Substitutions in a minibinder against a bacterial pleckstrin homology domain

The surface covered by this binder ran from a set of strands, across acidic loops, to a helix near the end of the target chain, mixing charged side chains with hydrophobic patches. The target was a bacterial pleckstrin homology domain-containing protein, and the binder was a helical minibinder of 76 residues.

Target sequence: MFTIPVGDLINSYDGDSKIFSFDGEVFDGFYEDLKFLKPLLFTIKLIVIEDGIHGIFTNFSTEVSYENKKTGISIPEFERIWKTQIDPLDGDDINLVNTKNMTIDLKNVIREEIIMAFHSQNL

Starting binder: MRRRSRRGRRSRLARIRDREVDSLARRMAEIMAEAVKAGKVDELLKFFADFPENNLGNVSEFKRKFFEYMEELLRQ

Predicted complex (target, then binder):
């Protein structure tokens, strides 16, 4: 469910932007046996840049249960890029705009940030 | 041979990407180095299993920065 249509945005001018917000429950199975104990909240600003989309997440928060530990997560701000083409100098990058349906997928980024925050707090 | 002229336009994308990769590498290295210093092998293995190589995007540059940060942190 974390797929954002970006066709209109990509066809816009550099520096144009749109804001999307998520506030909802994430069902079991989003990542292994991790469970969301509170709704996942975040805002993302998507900004058109040459050859990609710059995304700025703000107020990312939830509470999760994972590995028998409950962890509150609150990340004020972080950023990511989705490229419109594979860069030969950066060929292993998996954050790409899906040009078949003109979407970006937020799932891997959300998983990365939750897992990093979880492990950082539970060392 | 003139990828440099193209670089002038994509310098914003490249700068943002470099910042992103550096932040991820540093954050992961901090977690793993602390687990190593504390002797928490089970926590280290869990964290590594959660982050397979392909989940982090630019694997080559990430790996280079990650190991540089790890070397520095474990020397302290």
């Amino acid at each position: 469910m974390f797929t954002i249509p970006v066709g209109d945005l990509i066809n816009s001018y550099d520096g144009d932007s749109k804001i999307f917000s998520f506030d909802g429950e994430v069902f079991d199975g989003f990542y292994e046996d991790l469970k969301f104990l509170k709704p996942l909240l975040f805002t993302i600003k998507l900004i058109v840049i040459e050859d990609g989309i710059h995304g700025i997440f703000t107020n990312f928060s939830t509470e999760v249960s994972y590995e028998n530990k409950k962890t509150g997560i609150s990340i004020p701000e972080f950023e990511r890029i989705w490229k419109t083409q594979i860069d030969p100098l950066d060929g292993d990058d998996i954050n790409l705009v899906n040009t078949k349906n003109m979407t970006i997928d937020l799932k891997n980024v959300i998983r990365e940030e939750i897992i990093m925050a979880f492990h950082s707090q539970n060392l | 041979m003139r990828r440099r002229s193209r670089r002038g336009r994509r310098s914003r994308l490249a700068r943002i990407r470099d910042r992103e990769v550096d932040s991820l590498a540093r954050r992961m290295a901090e977690i793993m180095a602390e687990a190593v210093k504390a002797g928490k092998v089970d926590e280290l293995l869990k964290f590594f299993a959660d982050f397979p190589e392909n989940n982090l995007g630019n694997v080559s540059e990430f790996k280079r920065k990650f190991f540089e940060y790890m070397e520095e942190l474990l020397r302290q």

Every structure and outcome here was computed, and none was measured in an experiment. A script chose the substitutions, and each candidate was compared with the reference, meaning the best design up to that point. We began with the starting binder in that role.

Candidate 1. R27F with E34D: predicted affinity went sharply down. In the binder's first helix, Arg27 had formed a salt bridge with target Glu113 and rested against Met116, while Glu34 lay against target Leu123. Phenylalanine has no charge, and aspartate has less reach than glutamate. The model could not place this candidate reliably, and we could not tell which substitution was responsible.

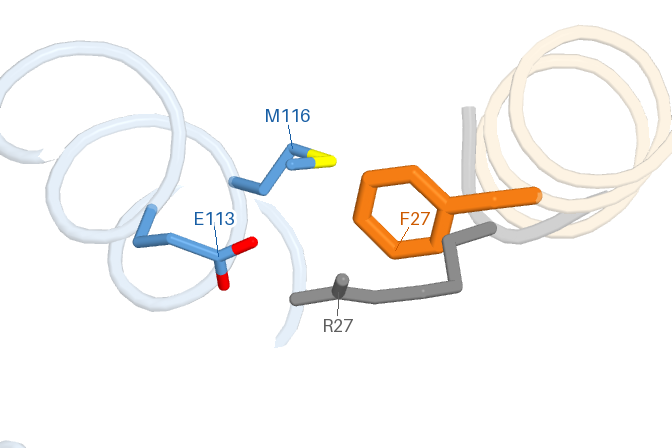
R27F overlaid on the reference pose near target Glu113 and Met116, with the old side chain gray, the new one orange and target residues blue. The close-ups each come from a single predicted structure, whose polar contacts are dashed; the description keeps to bonds found in a majority of the models.

Candidate 2. According to the prediction, R19K with D50S made the binder far worse at holding the target. Arg19, in the first helix, had paired with target Glu79. Asp50, in the second, had hydrogen-bonded to target Tyr31, Tyr66 and His119 and touched Ile115. Lysine keeps the positive charge, whereas serine gives up the carboxylate, so a disrupted Asp50 network was plausible. With two changes and no dependable pose, that remained a guess.

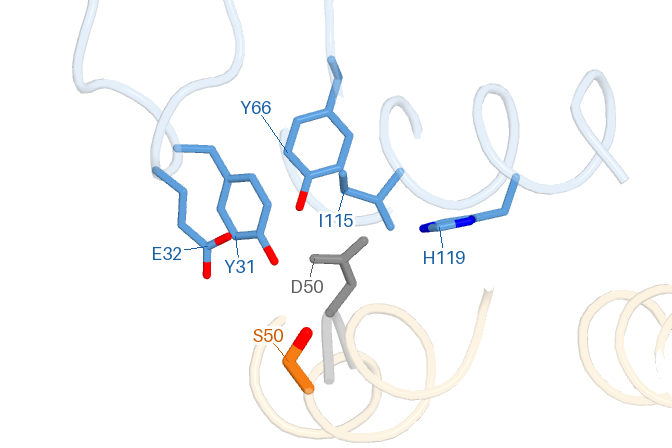
D50S overlaid on the reference pose, with target Tyr31, Glu32, Tyr66, Ile115 and His119.

Candidate 3. Once R19L was introduced, the design became a much weaker binder in the model. Leucine could not replace the salt bridge to target Glu79 and found no lasting contact. The pose shifted: binder Leu44 and Phe47 picked up target His119 and Ile115, respectively, but binder Lys40 left target Leu123, and binder Glu43 lost its pairing with target Lys69. The Arg19 salt bridge may have helped position the whole binder.

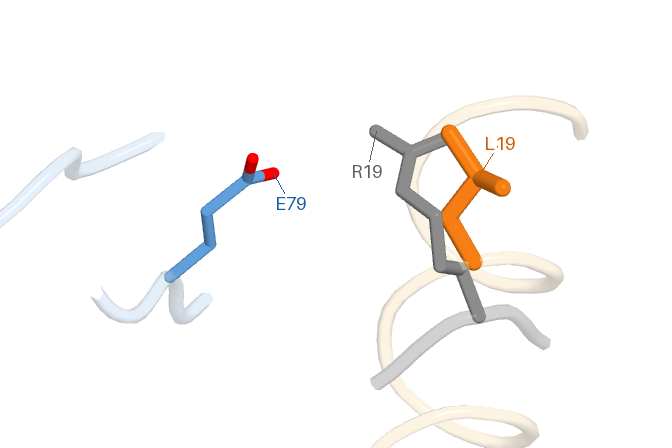
R19L beside target Glu79.

Candidate 4. For K40Q, predicted affinity was down. Lys40, in the loop between the binder's first two helices, had lain against the target's terminal Leu123 and hydrogen-bonded to its backbone. Glutamine hardly reached that residue. Binder Arg17, Glu43 and Asp50 also lost polar contacts, with target Asp93, Lys69 and Tyr31, respectively. Lysine's length and charge probably suited the end of the target chain better.

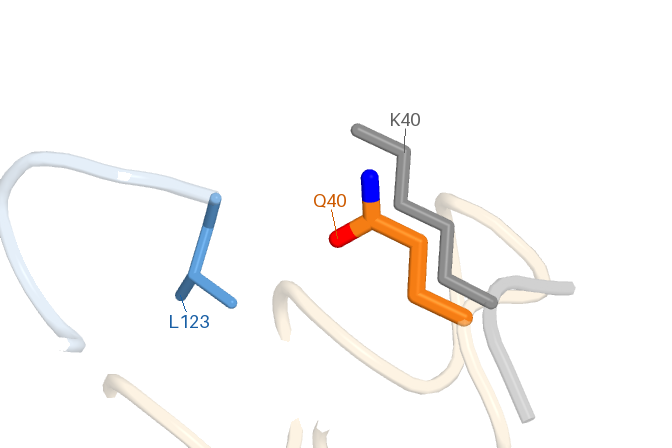
K40Q beside target Leu123.

Candidate 5. The prediction had R27H making the binder far worse at holding the target. No trustworthy pose emerged, but this time the change at position 27 stood alone. Histidine is shorter than arginine and mostly neutral, so it was probably a poor way to span target Met116 and pair with Glu113.

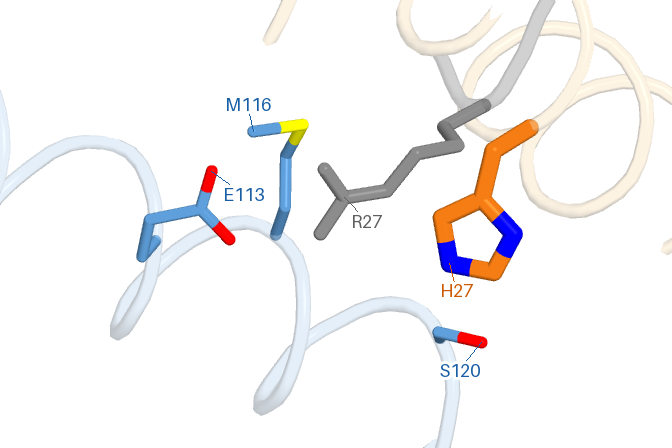
R27H overlaid on the reference pose, with target Glu113, Met116 and Ser120.

Candidate 6. With R9L in place, the binder was expected to be much weaker. Arg9, in the loop ahead of the first helix, had lain against target Glu50 and formed a salt bridge with it. Leucine offers a carboxylate no such partner. The model gave no reliable placement, however, and one peripheral charge pair hardly explained so large a fall.

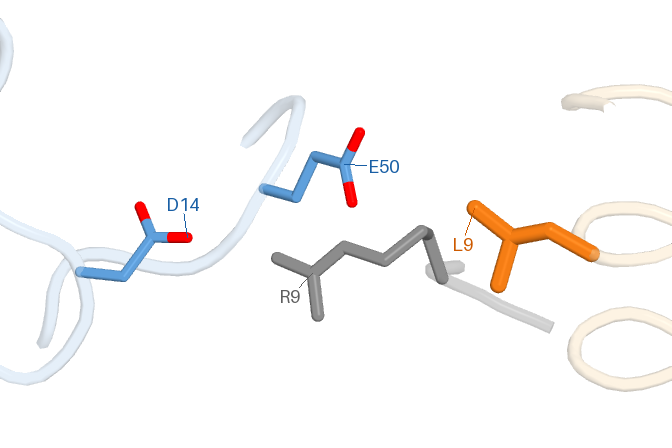
R9L overlaid on the reference pose, with target Asp14 and Glu50.

Candidate 7. E20D sent computed affinity steeply down. Glu20, in the binder's first helix, had rested against target Arg80 and formed a salt bridge with it. Aspartate keeps the charge on a side chain one carbon shorter, yet the pose became uncertain. We could infer that a negative charge alone was insufficient, and that reach or helix stability also mattered.

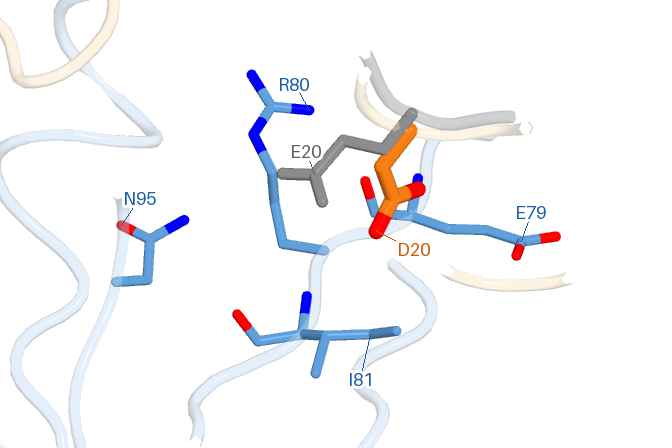
E20D with target Glu79, Arg80, Ile81 and Asn95.

Candidate 8. According to the model, R10Q with I16W left the binder far less able to hold the target. Loop position 10 had no persistent contact before or after. In the first helix, Ile16 had fitted against His54 and Ile81 on the target's strands, and tryptophan kept only Ile81. Binder Leu44 and Phe47 gained contacts around the target helix, while Arg12, Arg17 and Glu34 lost theirs with target Ile49, Asp93 and Leu123. The ring may have been too bulky, although its effect was not isolated.

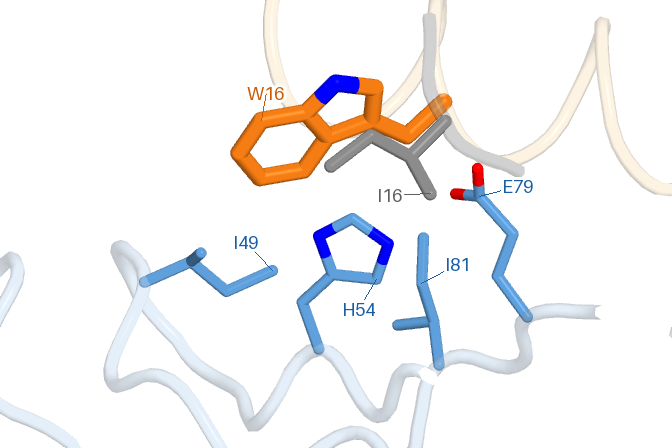
I16W with target Ile49, His54, Glu79 and Ile81.

Candidate 9. Once R19A and E43I were introduced, the design became a weaker binder by prediction. Alanine lost the pairing with target Glu79. In the second helix, Ile43 exchanged the salt bridge to target Lys69 for contact with Leu123. The fall was smaller than with R19L alone. The new hydrophobic contact may have compensated, or alanine may have been better tolerated than leucine.

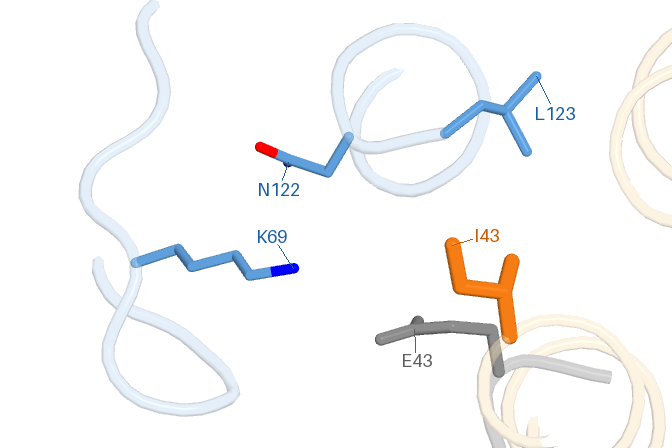
E43I with target Lys69, Asn122 and Leu123.

Candidate 10. R27N: predicted affinity was far down, again without a credible pose. Asparagine can hydrogen-bond, but it is short and uncharged. Aromatic and small polar replacements had now both fared badly, consistent with a need for arginine's long stem against target Met116 and its charged tip at Glu113. The starting binder was still the reference.

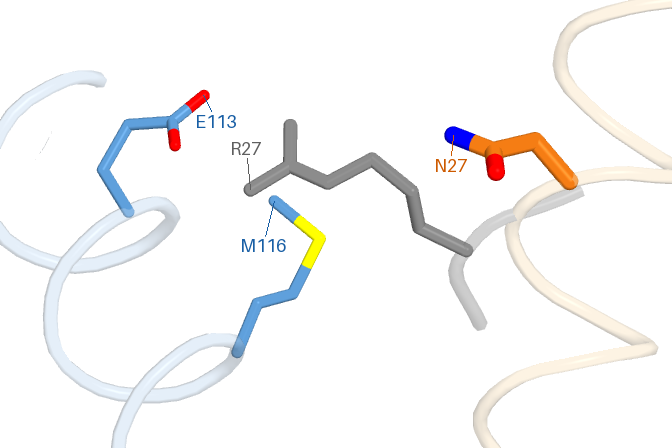
R27N overlaid on the reference pose, with target Glu113 and Met116.

Candidate 11. R10A with E20R was predicted to make the binder far worse at holding the target. Position 10 again stayed out of steady contact. Arg20 formed salt bridges with target Asp93 and Glu112, but put a positive charge beside Arg80, the former partner of Glu20. Binder Leu13 came off target Ile49 and Asp51, and binder Lys46 no longer rested on target Glu67. These losses apparently outweighed the new pairs, though R10A could have contributed.

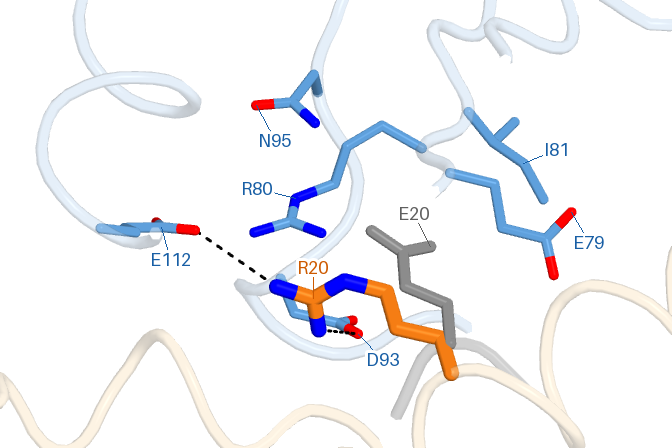
E20R with target Glu79, Arg80, Ile81, Asp93, Asn95 and Glu112.

Candidate 12. Once N55R was introduced, the design became a tighter binder in the prediction. Asn55, in the loop after the second helix, had only grazed target Ile94 and Glu112. Arginine formed a salt bridge with Glu112, despite lying near target Arg80. Binder Lys46 gained a pairing with target Glu32, while binder Asn58 left target Asp90. Unlike E20R, this reached Glu112 without giving up an existing partner for Arg80, which may explain the difference. This candidate became the reference.

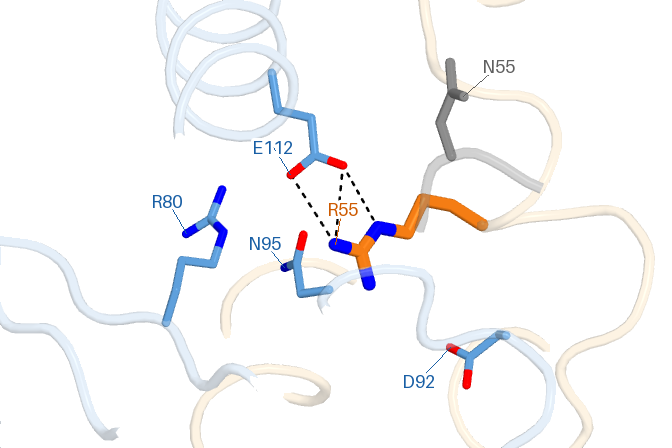
N55R with target Arg80, Asp92, Asn95 and Glu112, the old binder overlaid on the new pose.

Candidate 13. For L13F with N54S, predicted affinity was essentially flat. In the first helix, Leu13 had contacted target Ile49, Asp51, Ile81 and Lys83, and phenylalanine kept the same neighbors except that Glu50 replaced Asp51. Loop residue 54 touched target Ile94 as either asparagine or serine, and binder Glu43 gained contact with target Leu123. Similar packing fitted the similar result, and neither substitution was carried forward.

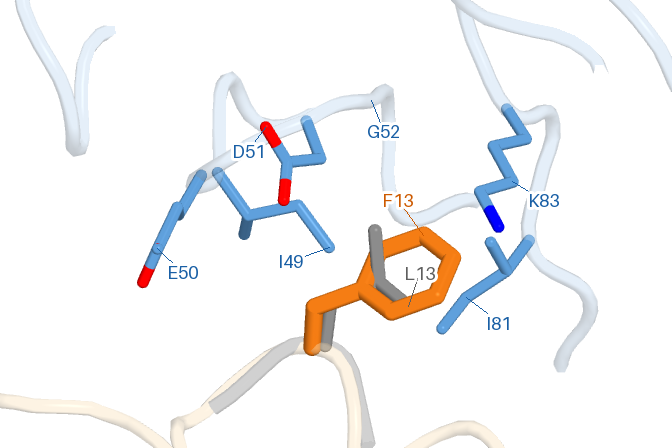
L13F with target Ile49, Glu50, Asp51, Gly52, Ile81 and Lys83.

Candidate 14. According to the prediction, A35P made the binder much worse at holding the target. Ala35 had only brushed target Leu123, so little direct contact was at stake. But it sat in the first helix, where proline cannot donate the usual backbone hydrogen bond. A distorted helix was a reasonable explanation, though the pose was too uncertain to confirm it.

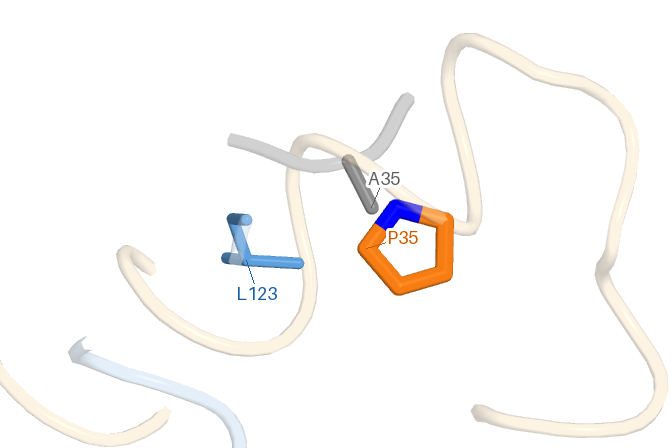
A35P overlaid on the reference pose near target Leu123.

Candidate 15. With R12L and L44V introduced, the binder was expected to be tighter. Position 12, in the first helix, lay against target Ile49 before and after, and leucine is a more natural partner for that hydrophobic side chain. Position 44, in the second helix, had no sustained target contact as leucine or valine. The unchanged contacts did not explain the gain, and neither substitution could be credited alone. Both joined N55R in the new reference.

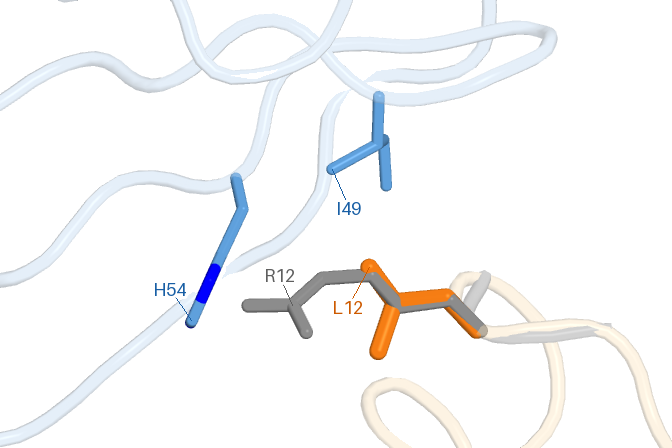
R12L with target Ile49 and His54.

Candidate 16. F51M: predicted affinity went up. In the reference, Phe51, just beyond the second helix, had rested on target Met116, whereas methionine made no lasting target contact. Instead, binder Met28 met target Met116, and binder Arg55 hydrogen-bonded to the backbone of target Asp93. Binder Arg17 moved from target Asp92 to Ile94 and away from the like charge of Lys83. Removing the rigid ring may have let its neighbors settle more favorably. The substitution was kept.

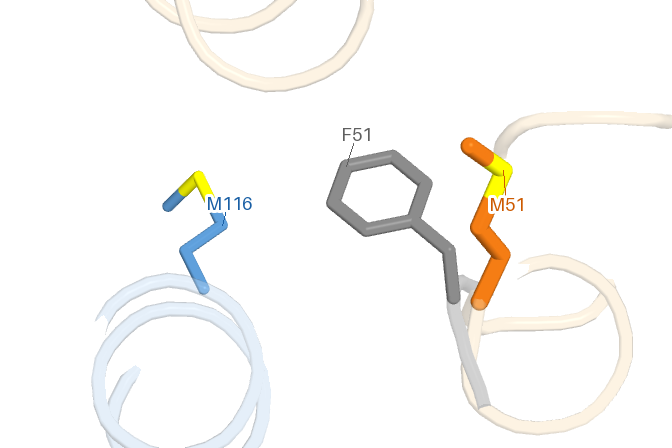
F51M beside target Met116.

That last candidate was the best overall. It carried R12L, L44V, F51M and N55R, and it ranked far above the starting binder, with a confidently predicted interface.

Final binder: MRRRSRRGRRSLLARIRDREVDSLARRMAEIMAEAVKAGKVDEVLKFFADMPENRLGNVSEFKRKFFEYMEELLRQ

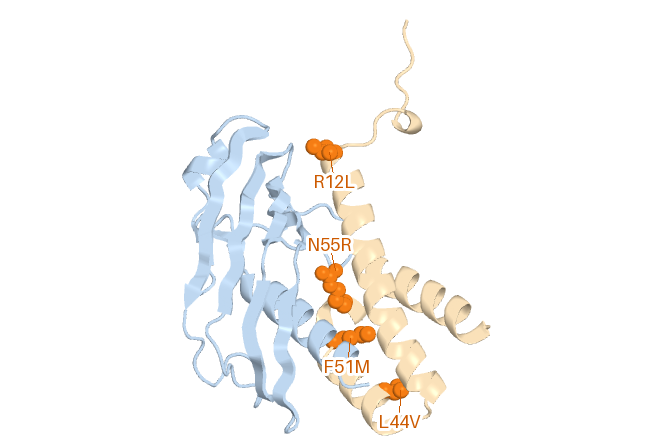
The final complex, with the target pale blue, the binder pale orange and the side chains that differ from the start shown as orange spheres.

So what did this target want? On its strands, the predictions favored hydrophobic binder residues at 12, 13 and 16 against Ile49, Ile81 and His54, with room for phenylalanine at 13. Beside them, they favored Arg19 for target Glu79 and Glu20 against target Arg80. Along the target helix, the preference was for long, positive side chains, with binder Arg27 reaching Glu113 and Arg55 reaching Glu112, and for flexible methionine over phenylalanine at 51.

The favored design also covered target Met116 with binder Leu24, Met28 and Ile31, though these were never varied. It kept Lys40 at target Leu123, and Asp50 among target Tyr31, Tyr66 and His119. The predictions argued against shortening or reversing the charge of Glu20, removing the charge at 9, 19, 27 or 40, and putting proline at 35 in the first helix. Less certainly, because each came with a second substitution, they disfavored tryptophan at 16 and serine at 50.